Researcher: A glutamate stands out on one helix of our target, a histidine phosphatase family protein from an Acidimicrobiaceae bacterium. Two arginines of a 92-residue minibinder meet it.

The target is MKLVFIRHAKAGSSGHFAGEDFYRPLTKPGGRQALAIADLAELKGTDSIVSSPYLRCIQTVEPLSKRLGIPLNTDPILGDATAVGDLEIWLSKAMSDLPQFKVVCSHGDVIPVLVRLLFEMLPGIEYPALCSKGSQWYFDIRAGAISAARYLELDGYIWDAVL

The starting binder is SEQEEELKAMLRAAFEIYKINLEEAKEYFRRRREESGGGGVSKEDIREFFSLVAQAYDVIDEIDNEPLSLKELQDLMSKLILNMIRLARILN

Predicted structure:
Amino acid sequence: MKLVFIRHAKAGSSGHFAGEDFYRPLTKPGGRQALAIADLAELKGTDSIVSSPYLRCIQTVEPLSKRLGIPLNTDPILGDATAVGDLEIWLSKAMSDLPQFKVVCSHGDVIPVLVRLLFEMLPGIEYPALCSKGSQWYFDIRAGAISAARYLELDGYIWDAVL
Amino acid sequence: SEQEEELKAMLRAAFEIYKINLEEAKEYFRRRREESGGGGVSKEDIREFFSLVAQAYDVIDEIDNEPLSLKELQDLMSKLILNMIRLARILN
């Protein structure tokens, strides 16, 4: 299976937003990042999309959902500040399906935890602690084991490993 | 069905990987006992390790001894993966 974690695109400063943080939207540059994500050749094979219910996460993957004709679902577990134990359970369920290409949109305090949990299953692998807005972590997973990993930023930065 | 047989094969392959991690964990605990004067392995970690071992063998026993639906096989796969994640945390 393929599992892809996308951090929401640019949403501006929480300190300058007058409303509830749950509803803080993408900025205009963030909207352009969402369109760029929808155009990524790496995501053409996507067959399911699940997002944090936070508006900025939904907006990040909504263009991809429309481009591919795939439903956009939400899961509160992918929300901001979710506990590690709940993420462990979520990850185990996400990895338990038959071969799929799953896109998962979440936050800068969630995706690094999920990435760490995956790399802990591969002792001795060094990986970058990176999670920029709009970035994507790609994992190839076979029988509960990671066979490849890649990190991409929209500005062209690439890190990968065959495992 | 074909999907059920594929998932059974994936479960068996995942269990073979898990057995490798179990042998690493046994060696880890042996080394910690021999080398460390500080007893760096907590009682919670030891208890969790033996609980994970028991759970993993229960999963495989169900595959071999029960007629299982696709949903039931997916639930067992989720349980085994969760054990693999938690065991990896103990070893790190």

Modeller: That is the target's E88. Binder helix 3 lies across it and its neighbours, while helix 1 reaches the target's L98 loop. Every structure and outcome here is a computed prediction, with no experiment behind it.

Researcher: Binder M10 only grazes the target's D97, L98, P99 and A143. With M10F, would the binder be poorer?

Modeller: Yes, it is predicted to be poorer, with no reliable pose. A rigid ring may fit badly between these loops.

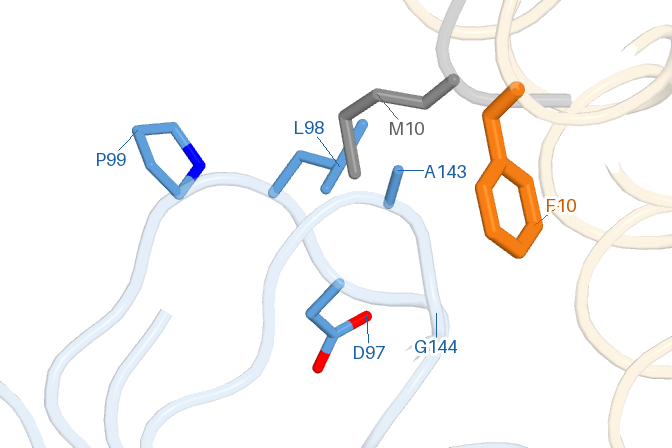
M10F near target D97, L98, P99 and A143, with the old side chain gray, the new orange and target residues blue. Each close-up shows one of several predicted models, with close polar atoms joined by dashes; some don't hold up in repeat predictions, and the text doesn't count them.

Researcher: Which way does L70Q/I81L/A88R shift affinity? L70 brushes target L98, I81 rests on target S92, M95, S96 and G144, and A88 on target E120 and M121.

Modeller: Sharply downward, in the prediction, and the pose is uncertain. Reshaping I81 or enlarging A88 could disturb close packing, but neither is isolated.

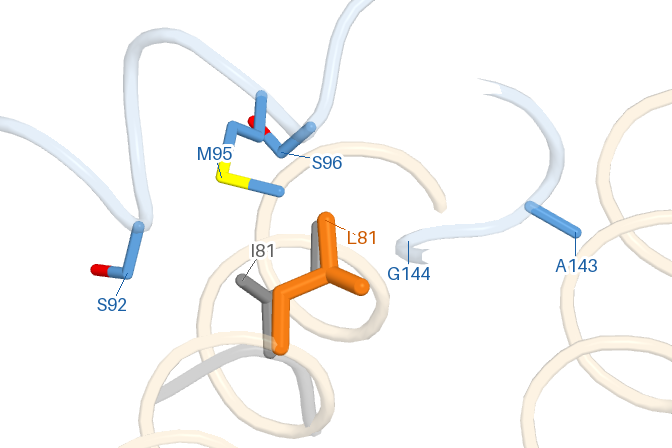
I81L beside target S92, M95, S96 and G144.

Researcher: Would I81F alone, against those same four target residues, be a step backward?

Modeller: Yes, predicted binding worsens greatly, and no dependable pose emerges. The space probably suits isoleucine's compact shape better than a ring.

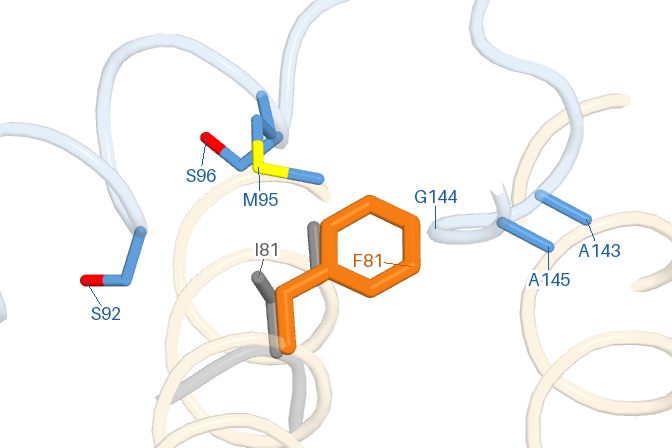
I81F among target S92, M95, S96 and G144.

Researcher: Binder R89 forms a salt bridge with target E88 and leans on target L117. Suppose it became R89N: a poorer binder?

Modeller: Yes, a much poorer one by prediction, without a trustworthy pose. Asparagine is short and neutral, so it presumably cannot replace that charge pairing.

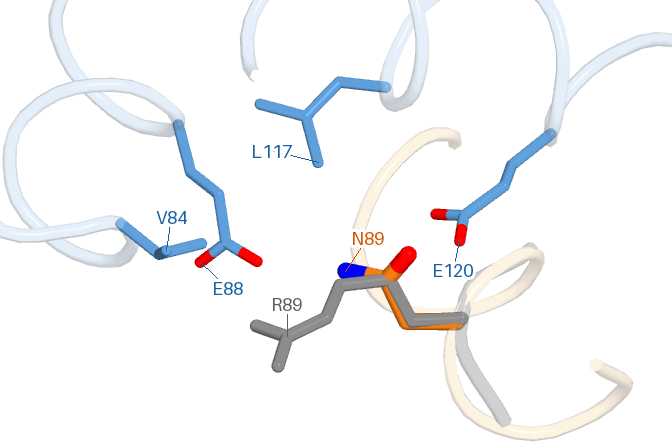
R89N near target E88 and L117.

Researcher: M77 lies against target S96 and A143. Where does M77Q take affinity?

Modeller: Down; it is expected to drop, and the pose is unsettled. Glutamine has similar length, but its polar amide may pack less well than methionine.

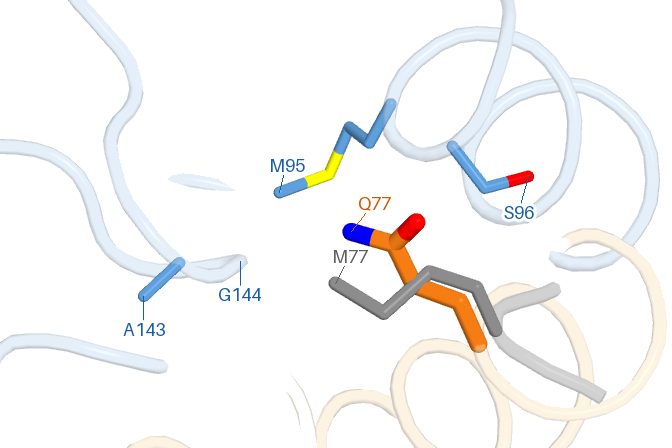
M77Q beside target S96 and A143.

Researcher: Is E6R/L82Q/I85L a setback? E6 touches target L98, L82 covers target E88, I89 and S92, and I85 meets target E88, L91, S92 and M121.

Modeller: Yes, a large predicted one, with no convincing pose. Altering two central hydrophobic residues is a plausible cause, though the three effects cannot be separated.

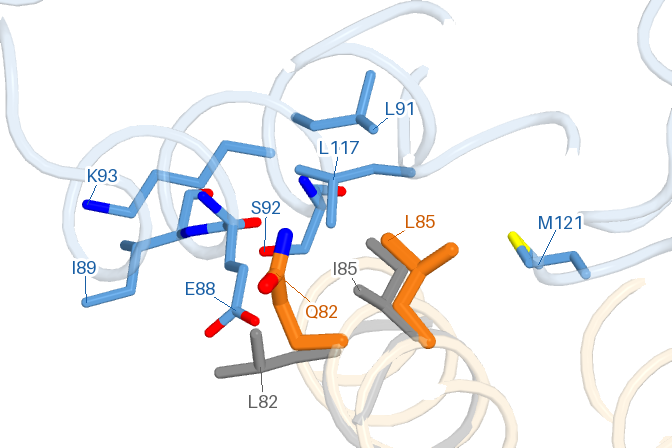
I85L and L82Q facing target E88, I89, L91, S92 and M121.

Researcher: Would L7I/A14V/R89Y make a poorer binder? L7 contacts target L98, A14 skims target A143, and R89 pairs with target E88.

Modeller: Yes, far poorer in the model, which cannot place it reliably. Tyrosine, like asparagine, removes the positive charge, although the helix 1 mutations may also contribute.

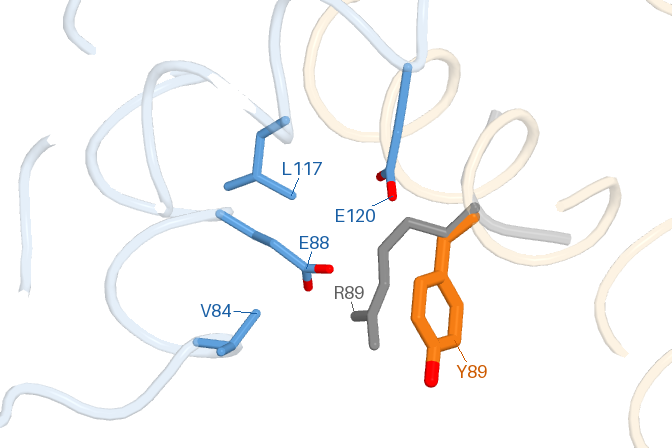
R89Y near target E88 and L117.

Researcher: Which direction for M10E/N21E/M84W? M10 grazes the target loops, N21 has no lasting contact, and M84 sits on target M121.

Modeller: Upward; predicted affinity rises greatly, making this the current lead. E10 hydrogen-bonds to the backbone of target A143, and E21 just reaches target P123. W84 spreads over target M121, G144 and A145 and hydrogen-bonds to M121's backbone. M77, I81 and I85 each lose a contact. The broader packing and new bonds probably outweigh that, but no single mutation can take the credit.

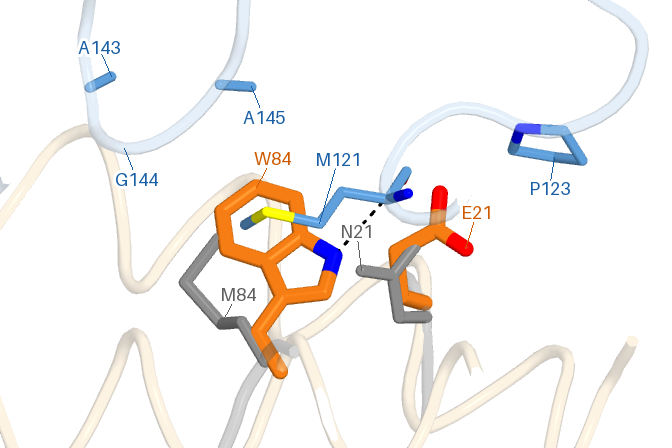
M84W and N21E near target M121, P123, G144 and A145.

Researcher: On that lead, A13 hardly touches target A143. Would A13E be a step backward?

Modeller: No, the prediction is more like standing still. E13 forms a salt bridge with target R142, and both E13 and E10 pack against target A143. Exposed charge pairs often barely repay the cost of shedding water, which may apply here. The lead keeps A13.

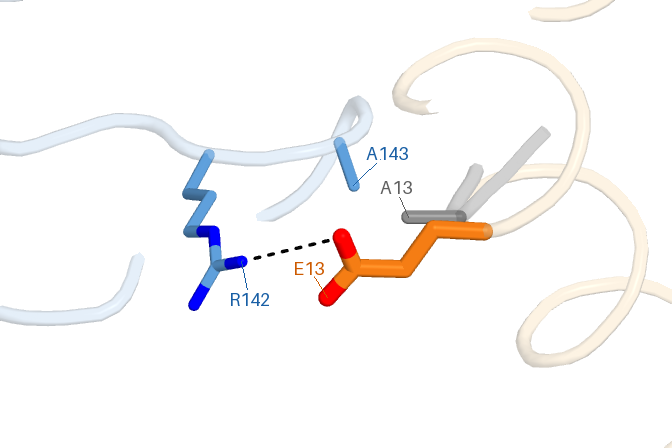
A13E beside target R142 and A143.

Researcher: E6 has no steady target contact in the current lead. Suppose E6K were present: poorer?

Modeller: No, predicted to be about as good as before. K6 finds no stable partner either, which may be why reversing the charge matters little. E6 stays.

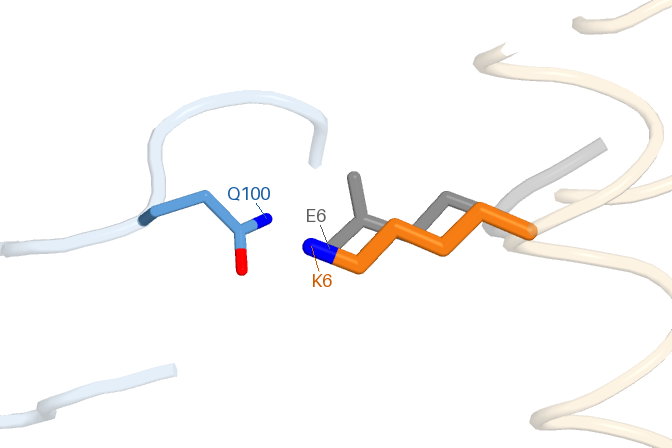
E6K near target Q100.

Researcher: Predict the shift for A13S/L82M/A88L. A13 brushes target A143, L82 lies on target E88 and I89, and A88 on target E120.

Modeller: Affinity likely drops steeply, and the pose is unreliable. Both candidates that enlarge A88 fare badly, as do both that replace L82, but always alongside other mutations, so the cause remains open.

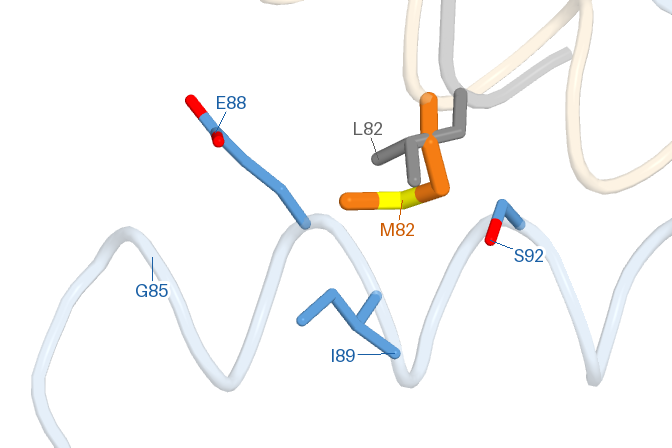
L82M facing target E88, I89 and S92.

Researcher: M77 now rests on target S96. Would M77F set the binder back?

Modeller: Yes, modelled binding worsens. F77 packs against target A143, and L7 and I85 gain contacts. However, E10 and W84 lose their hydrogen bonds to the target backbone, and I81 leaves target G144. The ring seems to nudge the binder out of position.

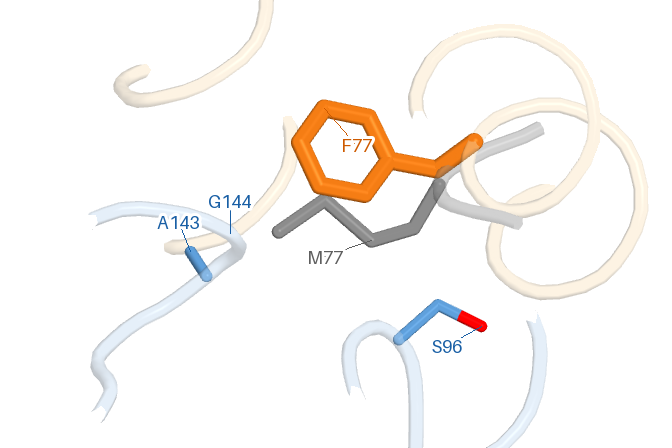
M77F near target S96, A143 and G144.

Researcher: I81 sits against target S92, M95 and G144. Would I81Q leave us with a poorer binder?

Modeller: Yes, a far poorer one is predicted, with no credible pose. Burying an amide is probably costly. Given phenylalanine's result too, this spot appears to need both hydrophobicity and the right shape.

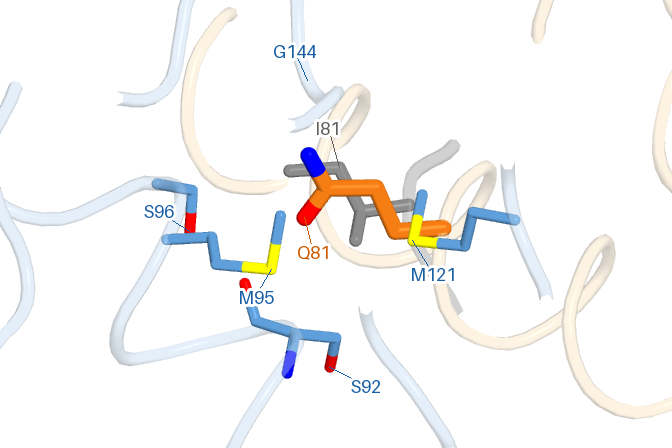
I81Q among target S92, M95 and G144.

Researcher: F15, in helix 1, makes no sustained target contact. Which way does F15H move affinity?

Modeller: Strongly upward, by prediction, and this candidate becomes the current lead. H15 has no steady contact either. Yet L11 now packs on target S96, while Y18 settles against target G144 and hydrogen-bonds to its backbone. M77's contact with target S96 weakens, I81 leaves target G144, and W84 loses its hydrogen bond. Helix 1 may be seated differently, though the contacts do not show why.

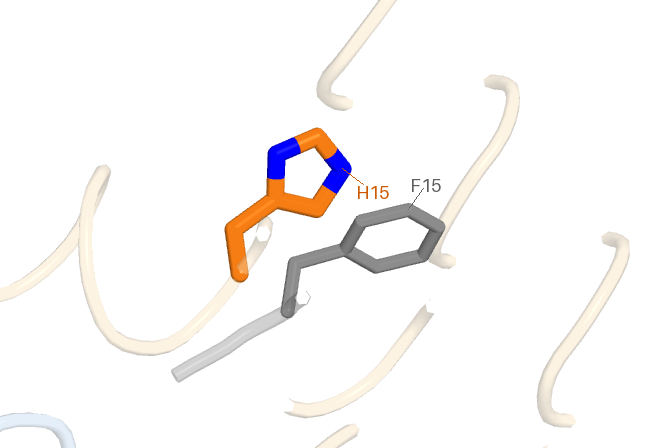
F15H, with no target residue close enough to be drawn.

Researcher: L7 lies against target D97 and L98. Is L7K a step backward?

Modeller: Yes, predicted binding falls a long way. K7 hydrogen-bonds to the backbone of target S96, but leucine's packing disappears, as does Y18's packing on target G144. One polar bond apparently cannot replace that nonpolar contact.

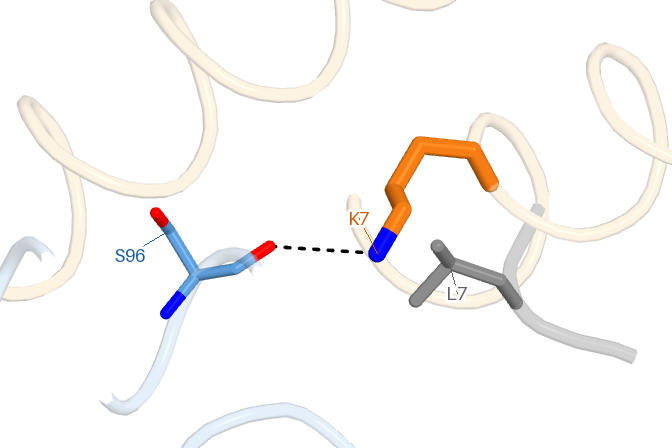
L7K beside target S96.

Researcher: In the current lead, M77 only brushes target S96. Would M77F make this version a poorer binder?

Modeller: Yes, much poorer in the prediction. F77 packs on target S96, W84 on target G144 and A88 on target E120. But L11 loses target S96, and Y18 loses both its packing and its hydrogen bond at target G144. Again, a ring here seems to dislodge contacts elsewhere.

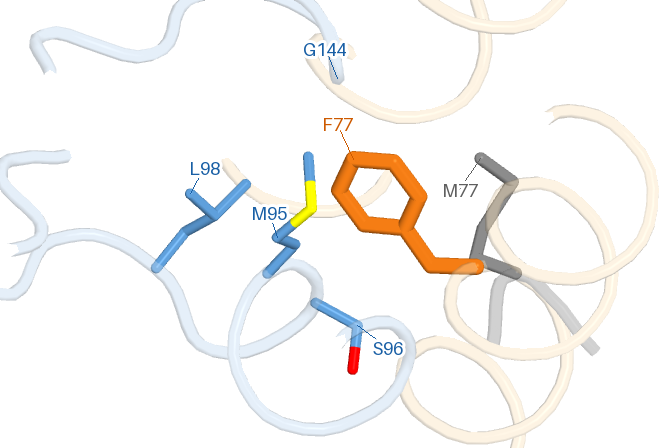
M77F near target M95, S96, L98 and G144.

Researcher: Which design is best overall, and what does this target want?

Modeller: The best carries M10E/F15H/N21E/M84W. It is predicted to bind far better than the start, with a confidently modelled interface.

Its sequence is SEQEEELKAELRAAHEIYKIELEEAKEYFRRRREESGGGGVSKEDIREFFSLVAQAYDVIDEIDNEPLSLKELQDLMSKLILNWIRLARILN

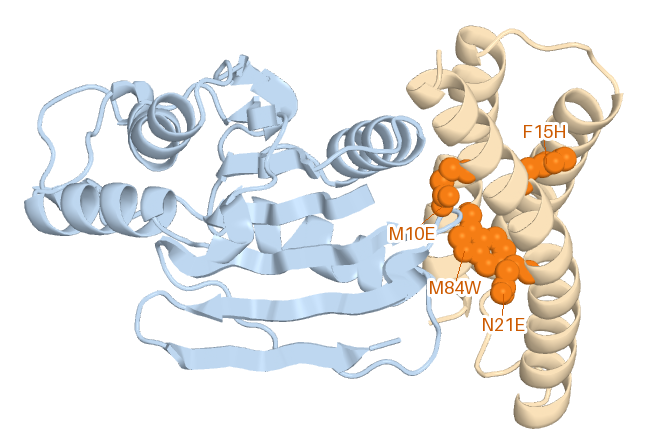
The whole final complex, with the target pale blue, the binder pale orange and side chains that differ from the start as orange spheres.

Modeller: The predictions favor a hydrophobic face on helix 3: I81, L82 and I85 across the target's E88 to S96 stretch, and W84 on target M121. Isoleucine at 81 has direct support, whereas positions 82, 84 and 85 change only in combinations. Polar contacts border that face, with R86 and R89 paired to target E88, S78 bonded to target S92, and N92 to the backbone of target E120.

On helix 1, they favor leucines at 7 and 11 against the target's S96 to L98 stretch, E10 and Y18 bonding to the backbone of target A143 and G144, and histidine over phenylalanine at 15. Extra charge pairing at 13 brings no clear predicted gain.

They disfavor phenylalanine or glutamine at binder positions 77 and 81, phenylalanine at 10, lysine at 7, loss of arginine at 89 and, more tentatively, bulk at 88.